Side-chain substitutions in a minibinder against a Planctomycetota nucleotidyltransferase family protein

The surface that the binder covered on this nucleotidyltransferase family protein was mostly helical, with a few loop residues, and mixed hydrophobic side chains with charged ones. The 65-residue minibinder met it through its first and third helices.

Target sequence: MTSAQKAYIMLGKESLWHVATRCHELFDSAKIPYSIAGGVAVCLHGYQRNTTDIGLIIQANDSQRVRETLVHAGFEWLPEKVEFHSPDGIAIQFLIAGHLAGKHAEVRIPEPTGELNVEHKEGLNVVRLSRLIEMKIACGTGSLRRTHKDFADVVELIAIRQLDPSFARHLHKSLRKTFKELVRVANDNQS

Starting binder sequence: MLRLIYLVGRVEHAGGKASKEEIEKLKRLFEEAREKIKKDPEATEEDEQRLKKLEEYIKEFEKNQ

The predicted pose of the binder on its target:
Amino acid sequence: MTSAQKAYIMLGKESLWHVATRCHELFDSAKIPYSIAGGVAVCLHGYQRNTTDIGLIIQANDSQRVRETLVHAGFEWLPEKVEFHSPDGIAIQFLIAGHLAGKHAEVRIPEPTGELNVEHKEGLNVVRLSRLIEMKIACGTGSLRRTHKDFADVVELIAIRQLDPSFARHLHKSLRKTFKELVRVANDNQS
Amino acid sequence: MLRLIYLVGRVEHAGGKASKEEIEKLKRLFEEAREKIKKDPEATEEDEQRLKKLEEYIKEFEKNQ
Repeated sequence: MTSAQKAYIMLGKESLWHVATRCHELFDSAKIPYSIAGGVAVCLHGYQRNTTDIGLIIQANDSQRVRETLVHAGFEWLPEKVEFHSPDGIAIQFLIAGHLAGKHAEVRIPEPTGELNVEHKEGLNVVRLSRLIEMKIACGTGSLRRTHKDFADVVELIAIRQLDPSFARHLHKSLRKTFKELVRVANDNQS
Repeated sequence: MLRLIYLVGRVEHAGGKASKEEIEKLKRLFEEAREKIKKDPEATEEDEQRLKKLEEYIKEFEKNQ
């Protein structure tokens, strides 16, 4: 049993893990590149916190194949919410690689391919830590509704992964000042 | 402001469940942020809107105690 599986079982999220694994099997079989983002990615990178849906990065030109694959496998498209639901009722939302990561952002959602963008963790393809942090800062900066949740994720990941200000070298330059400020918040919270 | 933002987010990730001590800390940080924005000639309408949103979250967390 992997560490992510143990955390999900302890949090009572067994269906979330099952659906994420099912998505992997479907996309891997169809040779559709994907990477997990959002709260599940945060958990896979070590911050175990409550999360209820699955966010996936896909390439724009795969959108139709993804929809067909999921519908064939019994997933339901909900146009009002702009998301799929698994047979178990888990919401699945998509981010399109190359789109802007947030309002007024200079950073784009990373491609779900390449070792600079994707890590393999716990049998799943997950967005690389640096790219996840970029997306969280960019999305949080551009959204009054999401800032607190996205920035809390970054501060916790900094603490858990023991990141220092030099990690900013892996981030888009427009985000480095904010990242370093969040490192300071993480350090202050630990003392 | 960033410490306030962080703690509001952490409590929301915990399902909105906050201890009495956490609520008191949130209220203190909120007042500090409010005072800083009041005195900052470069403060924007977005800063004030963000502060108002954070206050709404703190009120909801207090109700959930």

Binder helix 1 lay along target residues T147 to E156 and also reached E181 to N189, while helix 3 touched target L144, T147 and H148. All structures and binding effects described here were computed, and none is an experimental finding. Every substitution was made in the binder, and each design was compared with the baseline, the best design up to that point, initially the starting sequence.

1. G9W and R10K were introduced together in helix 1. G9 had only grazed target H148, K149 and A152, and R10 had made slight contact with target Y47, A152, E156 and N189. The calculation strongly disfavored the design, and no reliable complex emerged. Tryptophan probably could not fit where glycine faced the target helix, although the two substitutions were not separated.

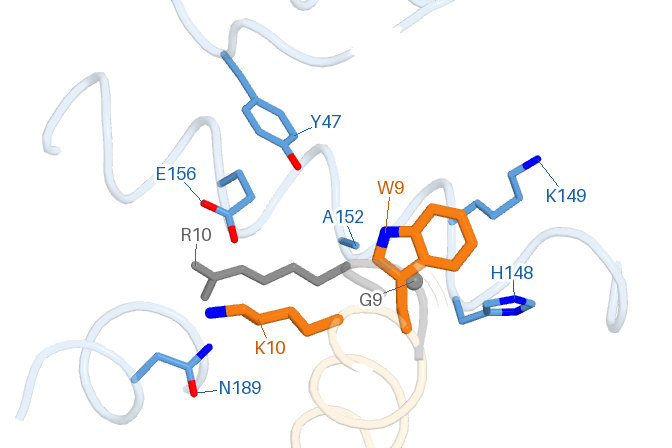
G9W and R10K near target Y47, H148, K149, A152, E156 and N189, with old side chains in gray, new ones in orange and target residues in blue. In every panel, a dashed line is a polar contact in that particular model; the text goes by what most predictions agree on, which may be fewer bonds.

2. L2I was paired with R50L. In helix 1, L2 had rested on target F151, E181, L182 and V185, while in helix 3, R50 had touched target L144 and hydrogen-bonded to T147. Predicted binding was reduced. I2 retained only F151 and L182, and L50 only L144, though binder R3 gained contact with target D188. Either shrunken footprint could have been responsible.

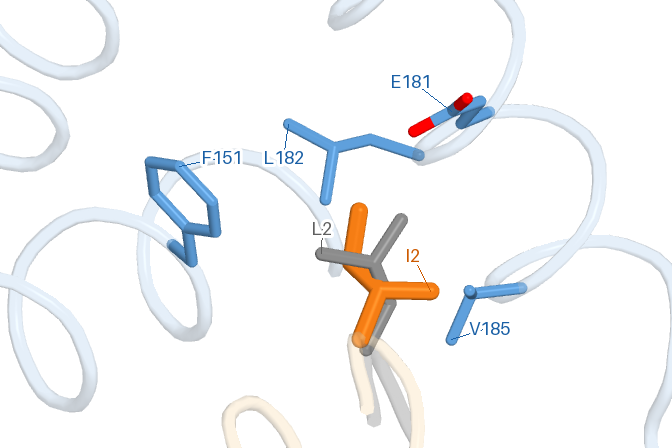
L2I beside target F151, E181, L182 and V185.

3. G9L placed an aliphatic side chain at the glycine lying near target H148, K149 and A152. This design scored far below the baseline and could not be placed on the target with confidence. Together with design 1, it suggested that the helices approached too closely here to admit a bulky side chain.

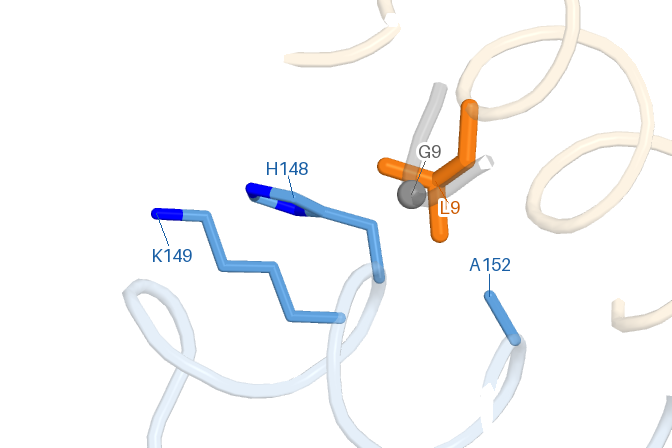
G9L facing target H148, K149 and A152.

4. E12D shortened an acidic side chain in helix 1 that had lain against target H148 and K149 and hydrogen-bonded to H148. Predicted binding was improved, and the design became the baseline. D12 preserved those contacts and added a salt bridge to K149. The shorter, less flexible side chain may have positioned its carboxylate better, although the bridge was not present in every later model.

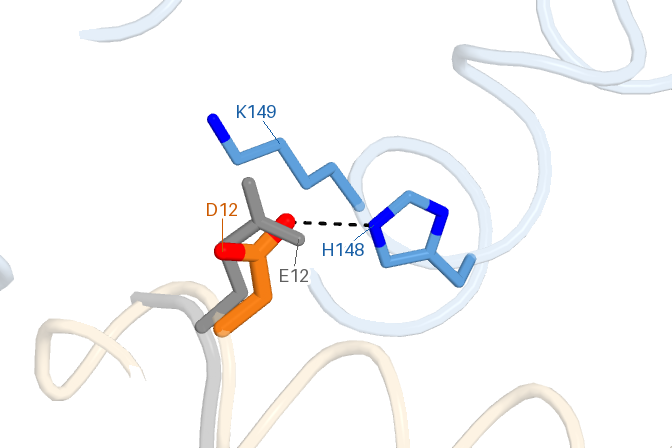
E12D with target H148 and K149.

5. I5V removed a methyl group from a helix 1 residue nestled against target T147, H148 and F151. Predicted binding was essentially unchanged, and I5 was retained. Valine reached the same residues, so the extra methyl group apparently contributed little.

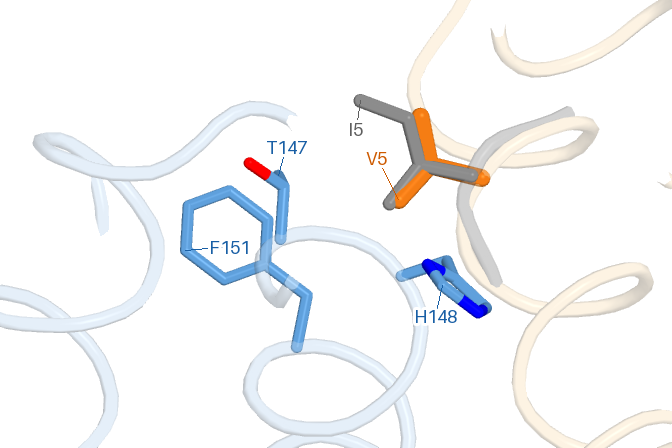
I5V against target T147, H148 and F151.

6. R10E was combined with R50Y. R10 had brushed target A152, E156 and N189, whereas R50 had contacted target L144 and hydrogen-bonded to T147 and the backbone of T141. The design was expected to be a much weaker binder, and its binding mode was unresolved. Glutamate near target E156 could have been repelled, or the rigid tyrosine ring may have fitted poorly in place of a flexible arginine.

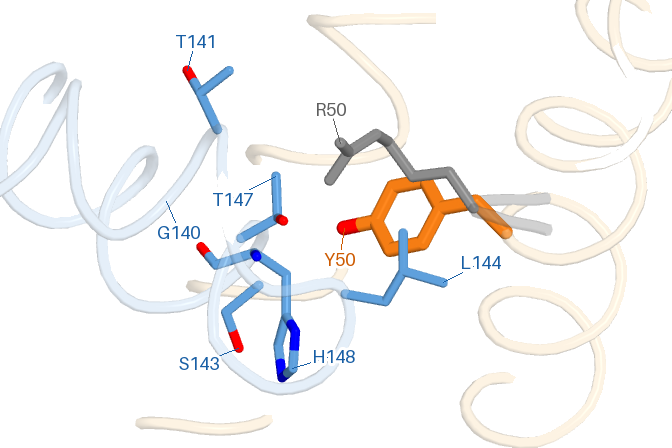
R50Y among target G140, T141, S143, L144, T147 and H148.

7. L2R put a charge on the position that had packed against target F151, E181 and L182. The result scored below the baseline. R2 formed a salt bridge with E181 and kept F151 but lost L182, and binder R50 ceased to pack against target T147. The ion pair seemingly did not compensate for leucine's fit in a largely hydrophobic patch.

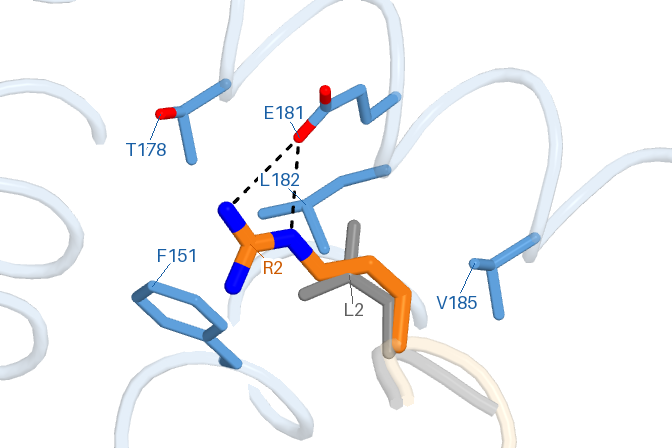
L2R near target F151, T178, E181, L182 and V185.

8. Y57W enlarged an aromatic residue in helix 3 that had leaned on target H148 and hydrogen-bonded to the backbone of target R145. The calculation showed no clear preference, so the baseline stood. W57 still met H148 but lacked the hydrogen bond, and binder R50 lost its packing on target T147. Neither interaction therefore appeared essential.

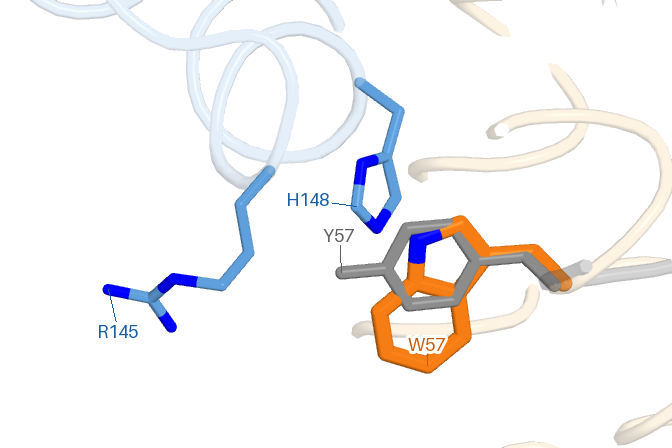
Y57W next to target R145 and H148.

9. L2I was next paired with Y57R. L2 had contacted target F151, E181 and L182, and Y57 had engaged target H148 and the R145 backbone. Predicted binding fell sharply. I2 kept the contacts of leucine, but R57 scarcely reached H148, and new contacts of binder H13 with target Y47 and binder Q49 with target L144 did not make up the difference. Lost packing and a positive charge near R145 were plausible causes, though L2I could not be excluded.

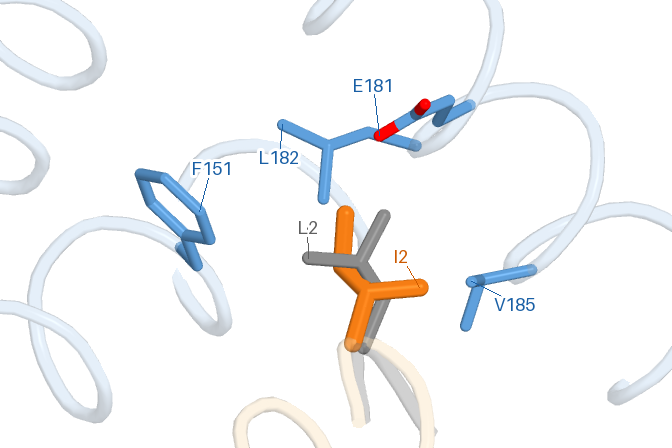
L2I with target F151, E181, L182 and V185.

10. R10M and K53R were made together. R10 had been in marginal contact with target A152, E156 and N189, and K53, in helix 3, had rested on target L144. The design scored about level with the baseline and was not kept. M10 packed on A152 and E156, binder R3 hydrogen-bonded to target N189, and binder H13 touched target Y47. R53 stayed on L144 but lay close to the like charge of target R145, so gains and penalties may have cancelled.

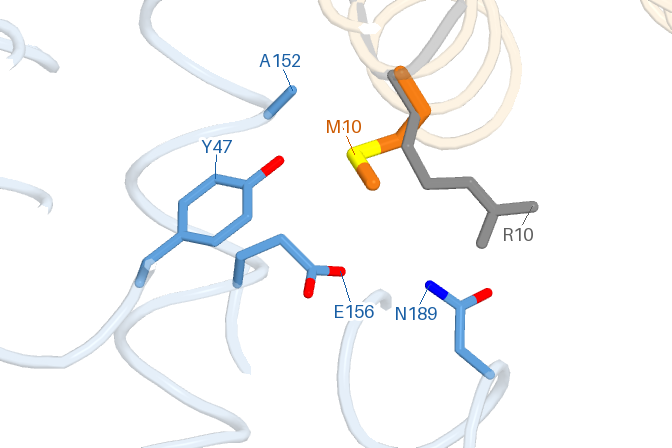
R10M near target Y47, A152, E156 and N189.

11. R3N and I5P both altered the start of helix 1, where R3 had skimmed target V185 and I5 had packed on target T147, H148 and F151. The pair was disfavored by the calculation. P5 retained only H148, and N3 hydrogen-bonded to target N189 while binder Y6 lost its own bond to that residue. Smaller shifts occurred at binder H13 and R50. Proline, which lacks a backbone amide hydrogen, may have distorted the helix as well as covering less surface, but its effect was not isolated.

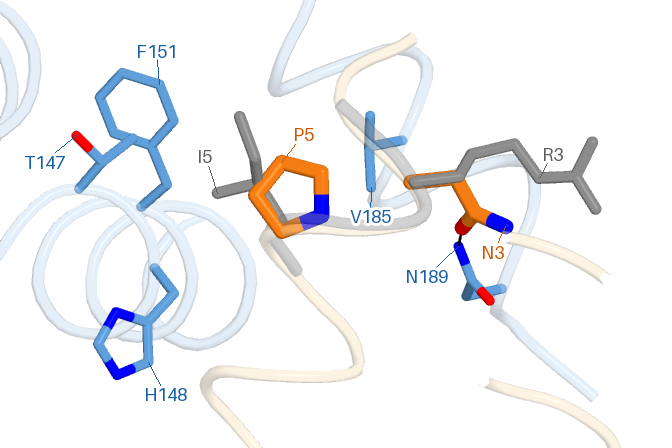
I5P and R3N with target T147, H148, F151, V185 and N189.

12. Y57L exchanged the ring that had contacted target H148 and the R145 backbone for an aliphatic side chain. The design scored above the baseline and replaced it. L57 packed on H148 without the hydrogen bond, binder Q49 gained contact with target L144, and binder R50 let go of target T147. The contacts did not readily explain the gain, but leucine's compact shape and high helix propensity may have helped helix 3 settle.

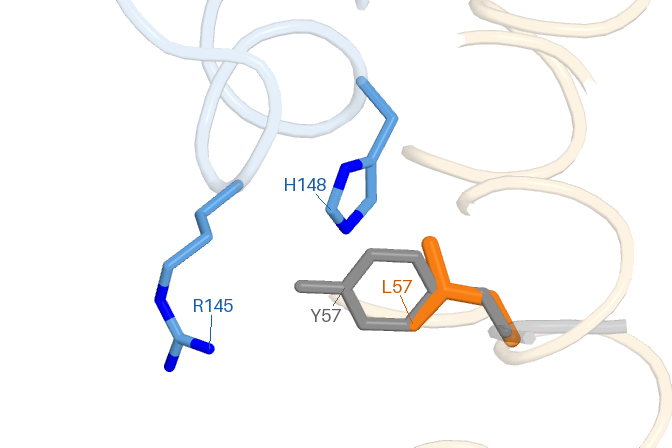
Y57L beside target R145 and H148.

13. E46D and Q49P were introduced in helix 3, where E46 had barely reached target T141 and Q49 had lain on target L144. Predicted binding hardly moved, and neither substitution was carried forward. D46 made no persistent contact and P49 only grazed L144, suggesting that the original side chains had contributed little.

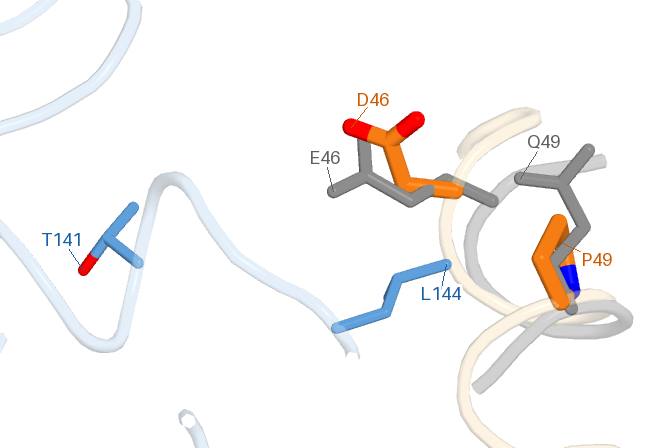
Q49P and E46D near target T141 and L144.

14. H13N replaced a helix 1 histidine that had packed against target R49, K149 and D153, with hydrogen bonds to D153 and the K149 backbone. A weaker binder was expected from this substitution. N13 kept those hydrogen bonds but no longer packed on D153, implying that the imidazole ring mattered for its shape as well as its polarity.

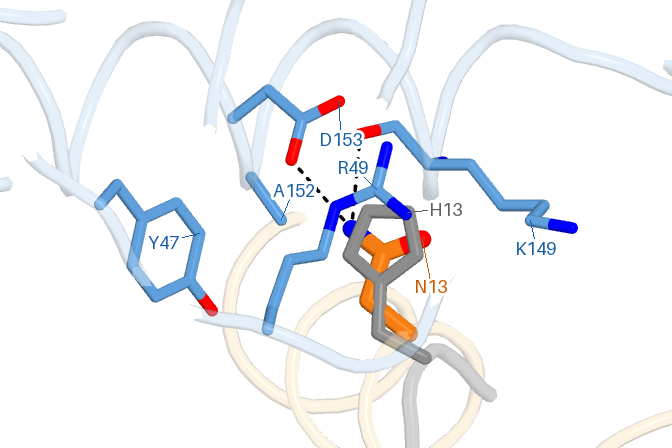
H13N among target Y47, R49, K149, A152 and D153.

15. H13N was then combined with L57K, altering both the histidine at target R49, K149 and D153 and the leucine on target H148. The design scored below the baseline. N13 behaved as before, K57 maintained contact with H148, and binder R50 regained its hydrogen bond to target T147. Since H13N alone had been disfavored, no penalty could be assigned to lysine.

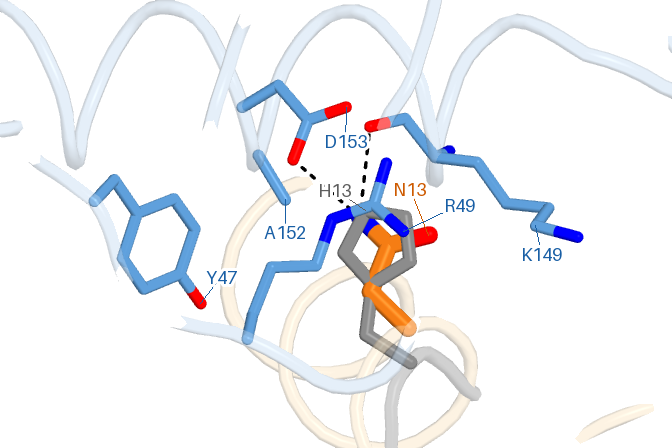
H13N with target Y47, R49, K149, A152 and D153.

16. R3Q accompanied Y6D in helix 1. R3 had lightly touched target V185, D188 and N189, while Y6 had spanned target A152, V155, E156, V185 and N189, hydrogen-bonding to E156 and N189. Predicted binding was greatly reduced. D6 kept V155, V185 and the bond to N189, but lost A152 and brought a negative charge close to E156. Q3 packed on V185 and hydrogen-bonded to D188, and binder D12 showed its salt bridge to target K149. Loss of the ring, compounded by repulsion, was the likelier cause.

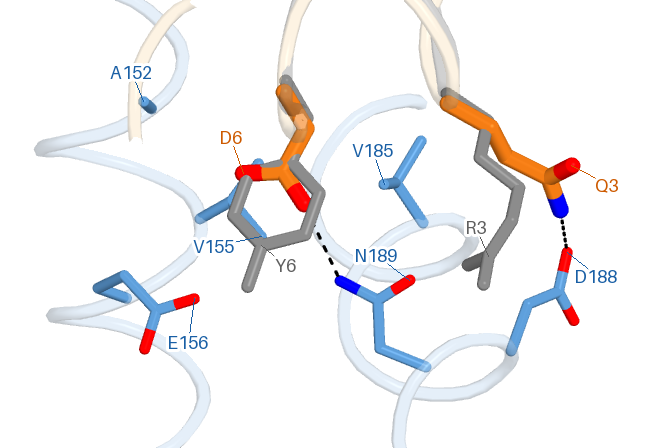
Y6D and R3Q against target A152, V155, E156, V185, D188 and N189.

17. E46R and K53I were made in helix 3, where E46 had only grazed target T141, and K53 target L144 and R145. The calculation favored this design, which became the baseline. R46 hydrogen-bonded to the T141 backbone and packed on L144, I53 packed on L144 and R145, and binder E56 formed a salt bridge with R145. Fuller coverage of L144 and removal of a positive charge near R145 could both have helped, and their shares were not separated.

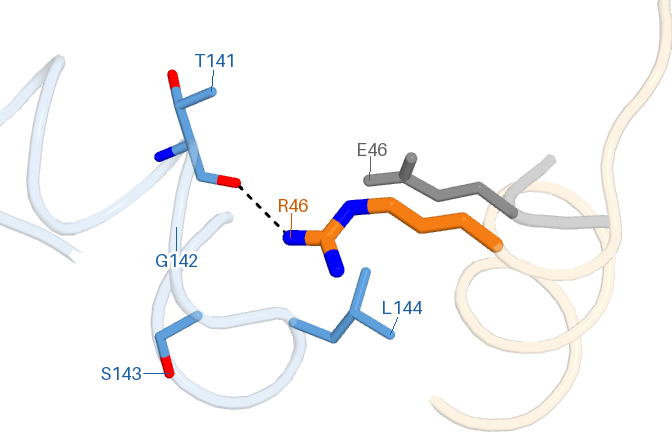
E46R with target T141, G142, S143 and L144.

Design 17 was the best overall, carrying E12D, E46R, K53I and Y57L. It scored far above the starting design, and its interface was modelled with confidence.

Final binder sequence: MLRLIYLVGRVDHAGGKASKEEIEKLKRLFEEAREKIKKDPEATERDEQRLKILEELIKEFEKNQ

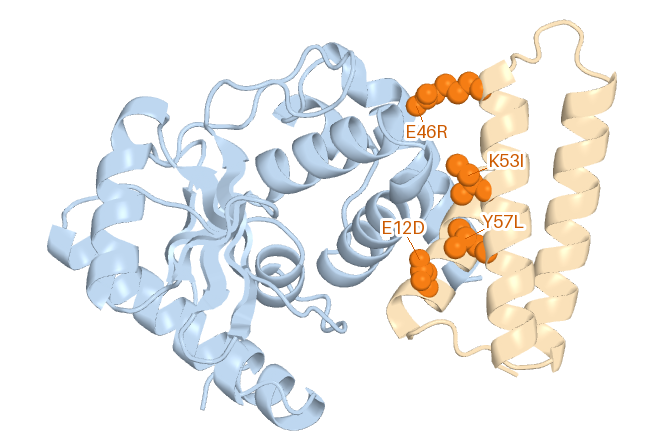
The final complex, with the target in pale blue, the binder in pale orange and side chains that differ from the start as orange spheres.

In helix 1, the predictions favored leucine at binder position 2 and isoleucine or valine at 5, covering the hydrophobic surface around target F151. They favored keeping tyrosine at 6, which combined packing with hydrogen bonds to target E156 and N189, and glycine at 9. Aspartate was preferred to glutamate at 12, beside target H148 and K149, and histidine to asparagine at 13, against target D153.

In helix 3, they favored leucine over an aromatic ring at 57, on target H148, and the combination of arginine at 46 and isoleucine at 53, around target T141, L144 and R145.

The clearest things to avoid, by the same predictions, were bulk at position 9, arginine at 2 and asparagine at 13. Proline at 5, acidic residues at 6 or 10, replacement of R50 and arginine at 57 were also suspect, though each was tested only alongside another substitution.